# Designing a minibinder against an acidic carrier domain

A surface that mixes exposed hydrocarbon with carboxylates poses a double problem: a binder must cover the nonpolar groups without stranding the charges beside them. The target here, a carrier domain-containing protein from Enterobacterales, presented such a surface to a helical minibinder of 94 residues.

Target sequence: MENNMMPGSALSSDLQLIRGELYAMLAYRLGRKKADIAGRLNLAADLYVDSLDWVEIEIGVAETFGVELKENDVASMQTVDDLLRFLVEALDAQRFNGK

Starting binder sequence: SEEEEEVEEVEEILEELLAKAFRAIEEYEAGETSIEEAVARLKSYLEQMLDLYRKHKGKNPGIEEVFKKQSPLILEVLEKYKKYREQARAEAAQ

Computed backbone of the complex, before any changes:
Amino acid sequence: MENNMMPGSALSSDLQLIRGELYAMLAYRLGRKKADIAGRLNLAADLYVDSLDWVEIEIGVAETFGVELKENDVASMQTVDDLLRFLVEALDAQRFNGK
Amino acid sequence: SEEEEEVEEVEEILEELLAKAFRAIEEYEAGETSIEEAVARLKSYLEQMLDLYRKHKGKNPGIEEVFKKQSPLILEVLEKYKKYREQARAEAAQ
Repeated sequence: MENNMMPGSALSSDLQLIRGELYAMLAYRLGRKKADIAGRLNLAADLYVDSLDWVEIEIGVAETFGVELKENDVASMQTVDDLLRFLVEALDAQRFNGK
Repeated sequence: SEEEEEVEEVEEILEELLAKAFRAIEEYEAGETSIEEAVARLKSYLEQMLDLYRKHKGKNPGIEEVFKKQSPLILEVLEKYKKYREQARAEAAQ
């Protein structure tokens, strides 16, 4: 039986897990320390993500989360938080469809 | 010099990986291999290119220039990989 946690607490735990996995993947693929990754950082301007780094990120997201990044999605992403938001939304959509 | 030799070695490795990747694309489009085989080969070649890139990024400007020169071809391989992977997923769902 689930304890009497608020629904927001369960979602917050999932978000923290997803964030931690995303930051670790980005740190590994970009050759950075995990501590240097933060949601506010601009992928291009702060982390210097170039077109080849995007290849790494797209593959890493697919392998780690089972989520495919598409051209239109990538073009709209500026910060690490943009990518996190996309992942959370994509994973939530998979949960609805995978009943 | 050691740096110039390293640039030449990396350039040869990258060119060979790209040749293998485009050959995999050609063989699939000619009907010689399955979609699953094409996806697996392209994924493997892309990962090898990216491992090479990660190993040398930030160390040798000559190697970074090799990757910059070849990045349009690497991106083309990625796009084929994504297209084939989508196709394979769609076929598995039928």

The target's Leu52, Val55 and Ile59 formed a nonpolar helical strip among Asp50, Asp53, Glu56, Glu58, Glu63 and Glu68, with Tyr28 and Arg29 nearby. The binder faced it with helices 2 and 3.

All structures and effects reported here came from computational prediction, not measurement. Each variant was made from, and compared with, the best design so far, called the template. All changes were in the binder.

## 1. Positions 6 and 78

With p.Glu6Gln + p.Leu78Phe, predicted affinity increased, and the variant became the template. On helix 3, Leu78 had lain against target Val55 and Ile59; the larger phenylalanine kept both and reached Glu58. Position 6 made no stable target contact, so broader coverage by the ring was the likelier cause, although it was not tested alone.

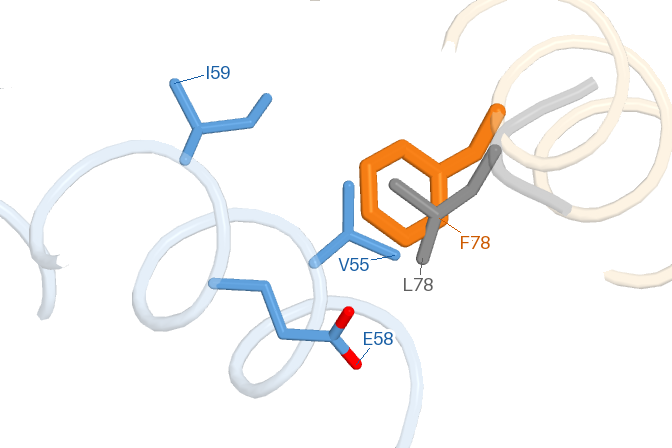
The p.Leu78Phe change beside target Val55, Glu58 and Ile59, with the old side chain gray, the new one orange and target residues blue. Throughout, dashed lines are the polar contacts of just the one model drawn; a bond that most other predictions lack is treated as absent in the text.

## 2. Positions 50 and 78

Predicted affinity decreased sharply with p.Leu50Ala + p.Phe78Gln. Leu50, on helix 2, had rested on target Val55 and Glu56. Both replacements only grazed the target, and the binder sat differently, probably because two nonpolar supports had gone at once.

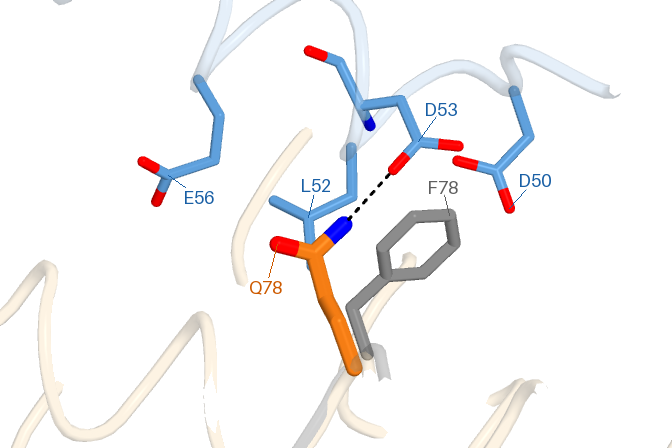
The p.Phe78Gln change near target Leu52, Asp53 and Glu56, with the old binder overlaid on the new pose.

## 3. Positions 47, 50, 85 and 89

The combination p.Glu47Asp + p.Leu50Tyr + p.Arg85Leu + p.Arg89Pro greatly decreased predicted affinity. The shorter Asp47 lost the salt bridge to target Arg29, and both bridges from helix 3 to target Glu68 disappeared. Tyr50 hydrogen-bonded to target Asp53 and the Arg29 backbone but left Val55. The new bonds apparently could not offset these losses.

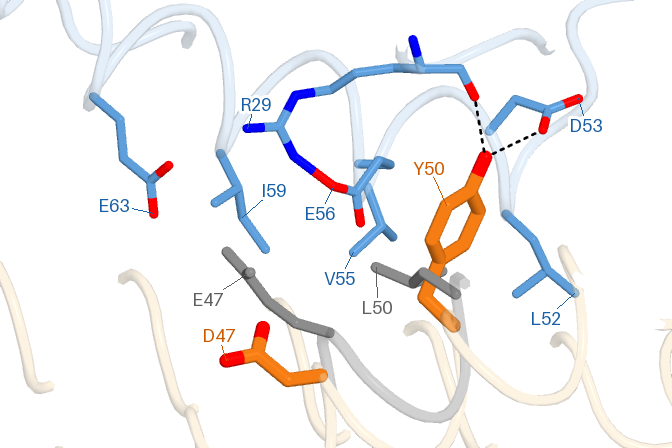
The p.Leu50Tyr and p.Glu47Asp changes among target Arg29, Asp53, Val55 and Glu56.

## 4. Positions 47, 50, 53 and 54

A large decrease in predicted affinity followed p.Glu47Thr + p.Leu50His + p.Tyr53His + p.Arg54Phe. No reliable binding arrangement emerged. The changes removed helix 2 side chains that had paired with target Arg29 and Glu56, hydrogen-bonded to Asp50 and covered Val55, so no single cause could be assigned.

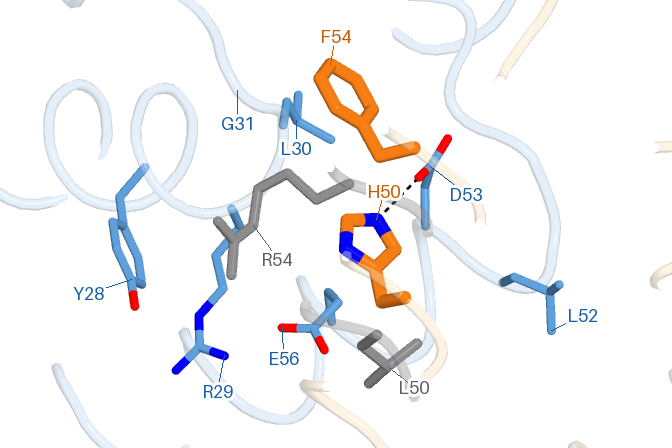
The p.Arg54Phe and p.Leu50His changes near target Tyr28, Arg29 and Glu56.

## 5. Positions 8 and 50

For p.Glu8Ile + p.Leu50Val, predicted affinity decreased steeply. Position 8 lay outside the interface. Val50 still met target Val55 but no longer Glu56, and binder Arg54 lost its packing against target Tyr28. Nonpolar character alone thus seemed insufficient at position 50; leucine's reach or shape probably mattered too.

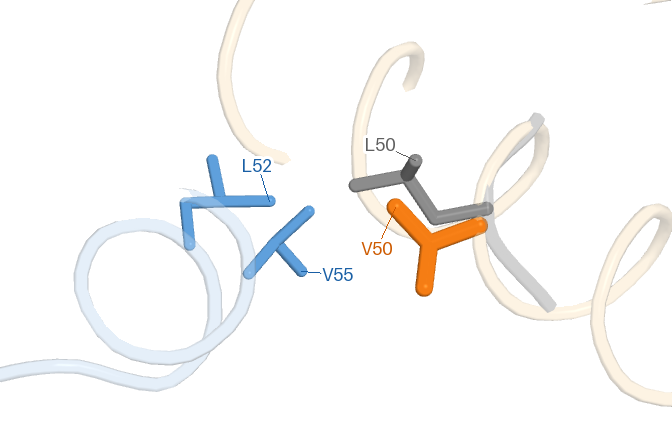
The p.Leu50Val change beside target Leu52 and Val55, with the old binder overlaid on the new pose.

## 6. Positions 32 and 75

Predicted affinity increased with p.Glu32Lys + p.Leu75Phe, which supplied the next template. On helix 3, Leu75 had only brushed target Ser51, Leu52 and Val55, whereas phenylalanine settled against all three. Binder Lys43 and Leu46 also gained contact with target Ile59. Fuller packing plausibly helped, although loop residue Lys32, without any lasting contact, might have improved overall charge complementarity.

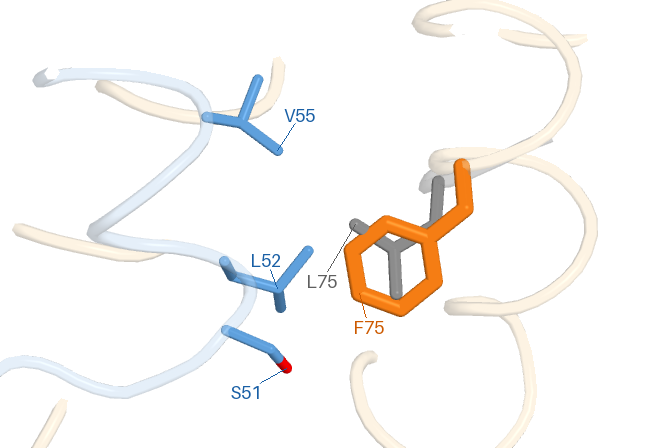
The p.Leu75Phe change beside target Ser51, Leu52 and Val55.

## 7. Positions 43, 57, 78 and 89

Introducing p.Lys43Trp + p.Lys57Gln + p.Phe78Tyr + p.Arg89Met decreased predicted affinity severely. The binder could not be placed with confidence. Three positive charges that had paired with target Asp50, Asp53, Glu63 and Glu68 were gone, which obscured any effect of the hydroxyl added at position 78.

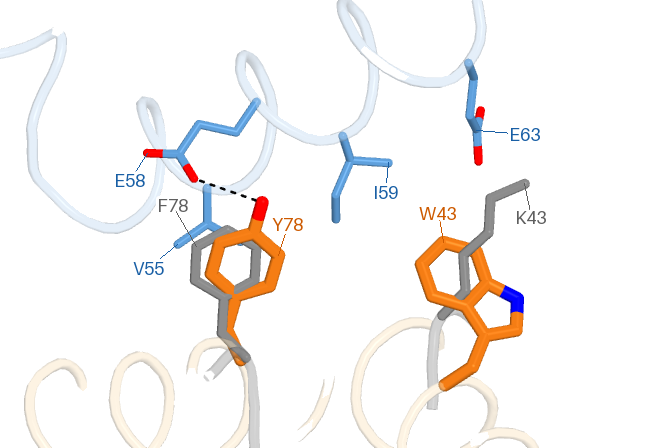
The p.Phe78Tyr and p.Lys43Trp changes near target Val55, Glu58, Ile59 and Glu63.

## 8. Positions 50 and 78

The pair p.Leu50Lys + p.Phe78Trp caused a large decrease in predicted affinity. No dependable pose remained. Lysine put a charge where leucine had covered target Leu52 and Val55, and tryptophan may have been too bulky for the space over Val55 and Ile59.

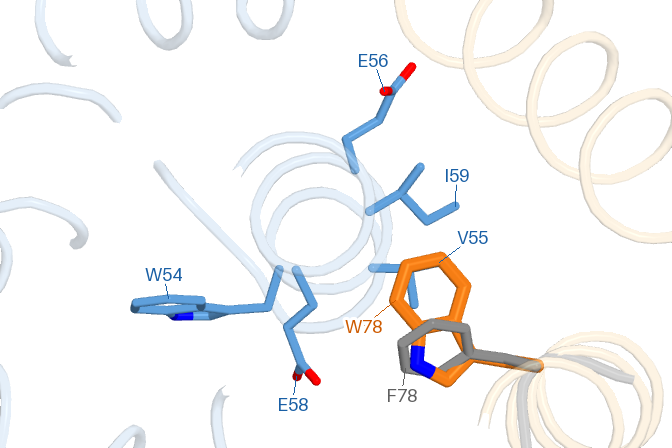
The p.Phe78Trp change near target Val55, Glu58 and Ile59, with the variant overlaid on the earlier pose.

## 9. Positions 70 and 78

With p.Gln70Tyr + p.Phe78Leu, predicted affinity decreased greatly. Position 70 had no persistent contact before or after. The binder shifted, and Leu78 merely skimmed target Glu56 where the ring had covered Val55, Glu58 and Ile59. Leucine had packed adequately in the starting design, so its fit appeared to depend on context.

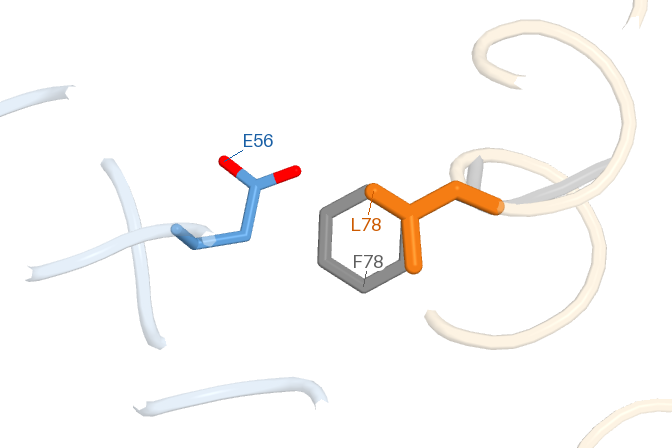
The p.Phe78Leu change near target Glu56, with the old binder overlaid on the new pose.

## 10. Positions 53 and 54

Predicted affinity decreased substantially under p.Tyr53Asn + p.Arg54Gln. Tyr53 had hydrogen-bonded to target Asp50 and lain against Leu52; the short asparagine lost that bond and scarcely reached Leu52. Gln54 gained a hydrogen bond to the target Leu30 backbone, but removed a positive charge facing an acidic surface.

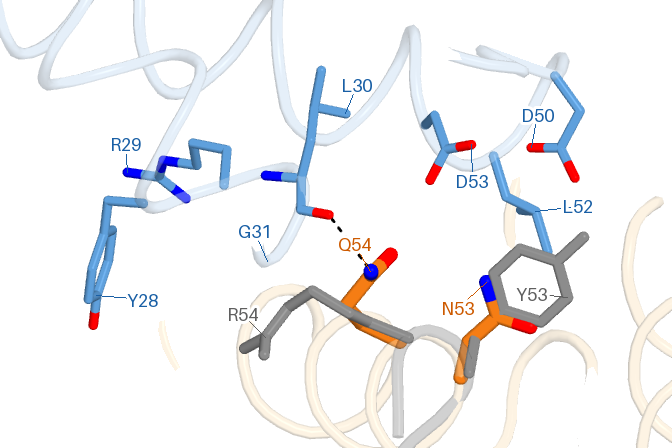
The p.Arg54Gln and p.Tyr53Asn changes near target Leu30, Asp50 and Leu52.

## 11. Positions 53, 57, 75 and 85

The set p.Tyr53Arg + p.Lys57Arg + p.Phe75Leu + p.Arg85Lys increased predicted affinity and was carried forward as the template. Arg53 formed salt bridges to target Asp50 and Asp53 while still lying on Leu52, as suited a long aliphatic stem with a charged tip. Loop residue Arg57 retained only the bridge to target Asp53, Leu75 gave up Val55, and Lys85 kept the bridge to Glu68. Binder Arg54 gained hydrogen bonds to target Tyr28. Arg53 offered a plausible explanation, but its contribution was not isolated.

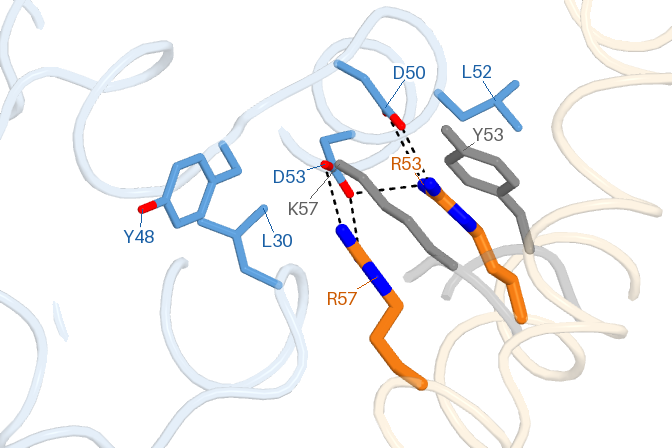
The p.Tyr53Arg and p.Lys57Arg changes near target Asp50, Leu52 and Asp53.

## 12. Positions 51 and 53

A steep decrease in predicted affinity accompanied p.Asp51Ala + p.Arg53Tyr. The placement of the binder became uncertain. Binder Asp51 had only just reached target Tyr28, whereas Arg53 had bridged two target aspartates. Because earlier templates accommodated tyrosine, the lost bridges did not fully explain the result.

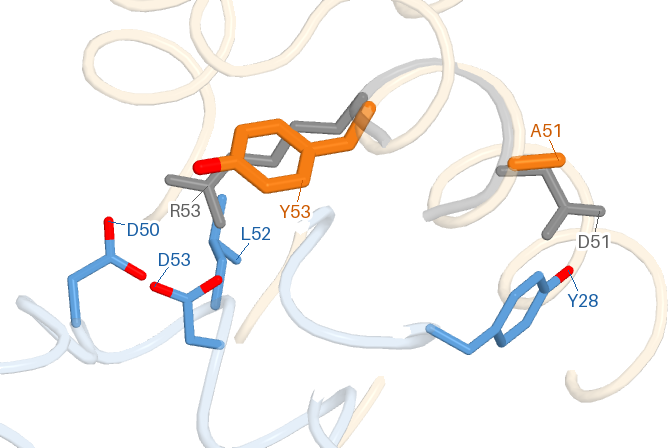
The p.Arg53Tyr and p.Asp51Ala changes near target Tyr28, Asp50 and Asp53, with the variant overlaid on the earlier pose.

## 13. Positions 50, 54, 75 and 89

With p.Leu50Arg + p.Arg54Gln + p.Leu75Thr + p.Arg89His, predicted affinity decreased sharply. Arg50 paired with target Glu56, but abandoned Val55 and approached the like-charged Arg29. Gln54 lost the links to target Tyr28 and Glu56, Thr75 hardly met Leu52, and His89 released Glu68. One new ion pair seemed poor compensation.

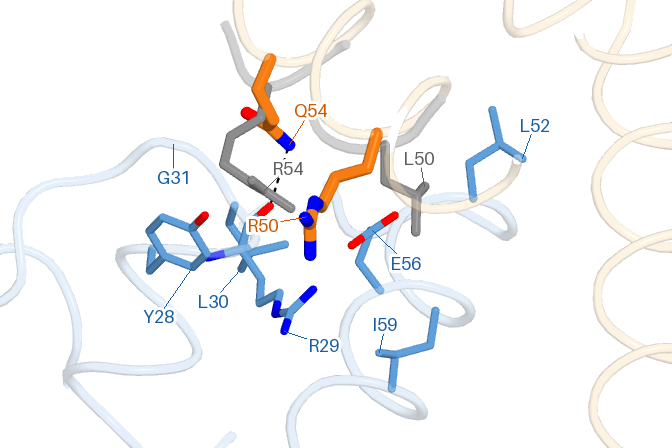
The p.Arg54Gln and p.Leu50Arg changes near target Tyr28, Arg29 and Glu56.

## 14. Positions 67 and 78

Predicted affinity decreased with p.Phe67Leu + p.Phe78Asn. On helix 3, Leu67 kept only marginal contact with target Leu52, and Asn78 retained Val55 but not Glu58 or Ile59. Losing two rings probably reduced coverage of the nonpolar strip.

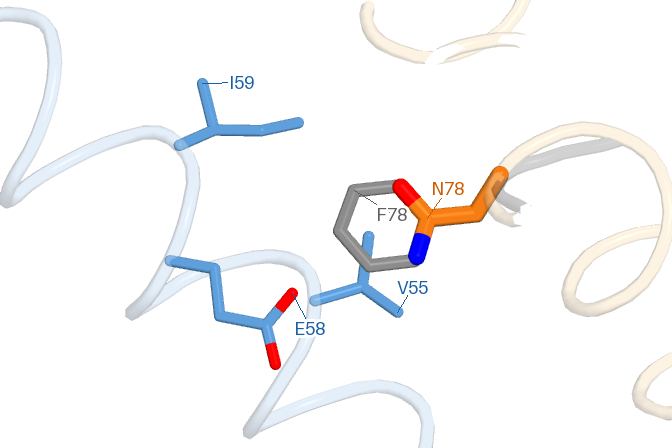
The p.Phe78Asn change beside target Val55, Glu58 and Ile59.

## 15. Positions 43, 51, 57 and 67

The changes p.Lys43Arg + p.Asp51Val + p.Arg57Asn + p.Phe67Tyr decreased predicted affinity. Arg43 kept the bridge to target Glu63 but came near the positive Arg29, while Asn57 lost the bridge to Asp53. Tyr67 still rested on target Leu52, and Val51 made no stable contact. Poorer charge matching was a reasonable inference.

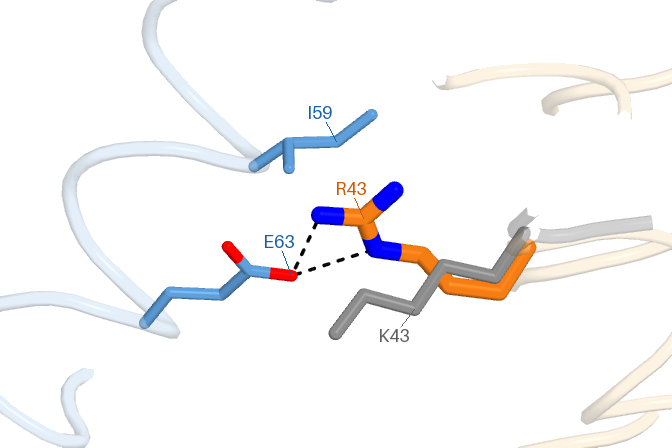
The p.Lys43Arg change beside target Ile59 and Glu63.

## 16. Positions 50 and 53

For p.Leu50His + p.Arg53Asn, the decrease in predicted affinity was large. No trustworthy complex was obtained. Polar histidine replaced the leucine covering target Val55, and asparagine lacked the length and charge with which arginine had engaged target Asp50 and Asp53.

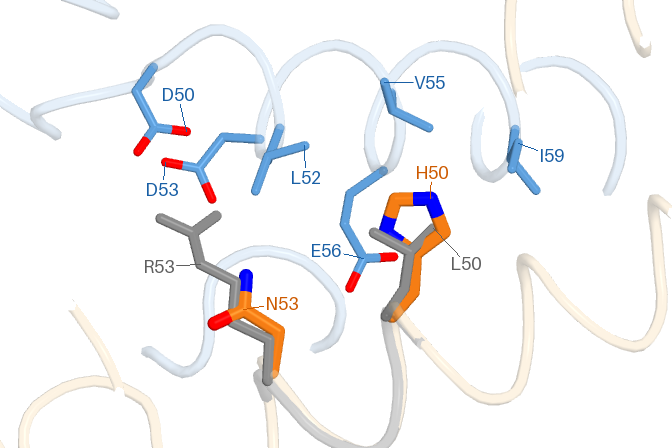
The p.Leu50His and p.Arg53Asn changes near target Asp50, Asp53 and Val55, with the variant overlaid on the earlier pose.

## 17. Positions 53 and 75

Combining p.Arg53Phe + p.Leu75Tyr decreased predicted affinity drastically. The binding mode was again unresolved. Phenylalanine could offer the target aspartates neither arginine's charge nor tyrosine's hydrogen bond. Position 75 had previously accepted a ring beside target Leu52, so any penalty there might have come from the hydroxyl.

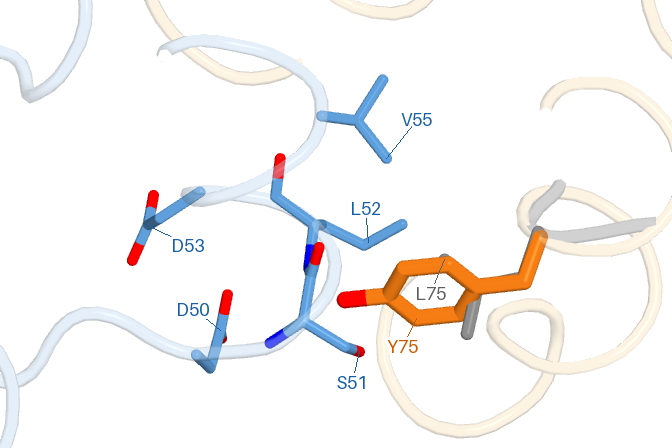
The p.Leu75Tyr change near target Ser51, Leu52 and Val55, with the variant overlaid on the earlier pose.

## 18. Positions 43, 53, 54 and 85

Predicted affinity decreased heavily with p.Lys43Tyr + p.Arg53Leu + p.Arg54Ala + p.Lys85Glu. Tyr43, Leu53 and Ala54 packed against target Ile59, Leu52 and Tyr28, respectively, but the salt bridges from all four positions vanished, and Glu85 faced the like-charged target Glu68. Packing apparently could not replace charge complementarity.

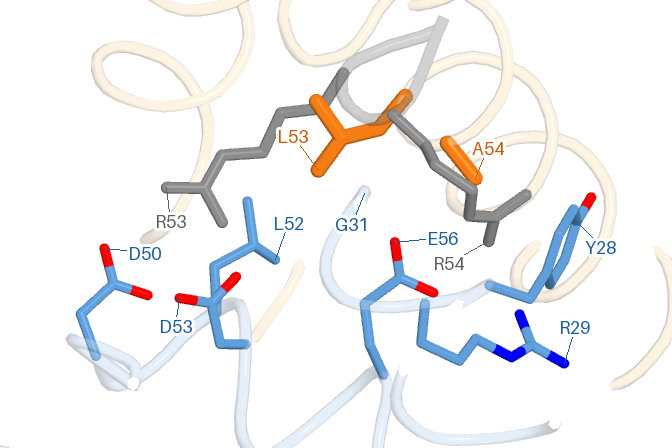
The p.Arg54Ala and p.Arg53Leu changes near target Tyr28, Asp50, Leu52 and Asp53.

## 19. Positions 71 and 78

The pair p.Ser71Gly + p.Phe78Leu produced a large decrease in predicted affinity. Gly71 lost serine's contact with target Leu52, and Leu78 reached only Val55. Asparagine at position 78 had kept the same contact at less cost in variant 14, so glycine, which tends to destabilize helices, may have contributed.

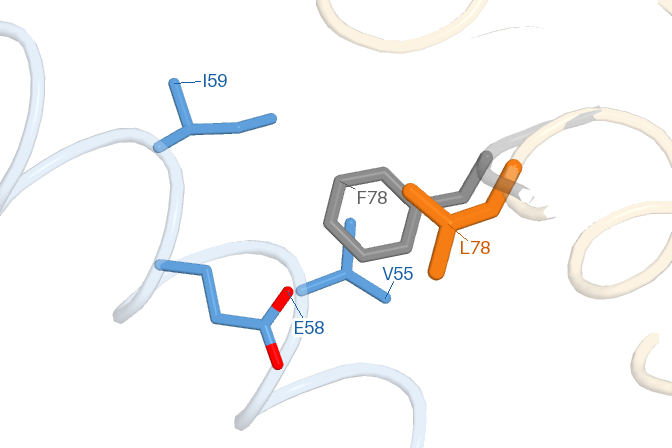
The p.Phe78Leu change beside target Val55, Glu58 and Ile59.

## The resulting design and the site's preferences

Variant 11 was the best overall, with a confidently modelled interface and much higher predicted affinity than the starting design. It carried p.Glu6Gln + p.Glu32Lys + p.Tyr53Arg + p.Lys57Arg + p.Leu78Phe + p.Arg85Lys.

Final binder sequence: SEEEEQVEEVEEILEELLAKAFRAIEEYEAGKTSIEEAVARLKSYLEQMLDLRRKHRGKNPGIEEVFKKQSPLILEVFEKYKKYKEQARAEAAQ

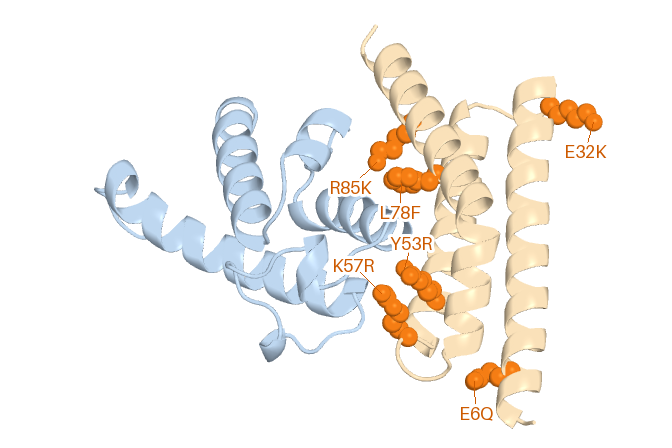
The final complex, with the target pale blue, the binder pale orange and side chains differing from the start shown as orange spheres.

Although no change was tested alone, the predictions favored a closely fitted nonpolar center. Binder Leu50 and Phe78 covered target Val55, with the ring extending to Ile59, and every variant replacing either in its template fared worse. Binder Phe67, Ser71, Ile74 and Leu75 surrounded target Leu52; position 75 also accepted phenylalanine.

Around this center, the predictions favored long, positive binder side chains: Arg53 and Arg57 at the target's Asp50 and Asp53, Arg54 at Tyr28 and Glu56, Lys43 at Glu63, Lys82 at Glu58, and Lys85 and Arg89 at Glu68. Binder Glu47 supplied the opposite charge for target Arg29. The predictions weighed against shrinking, enlarging or adding polarity to Leu50 and Phe78, neutralizing the positive rim, and bringing like charges together.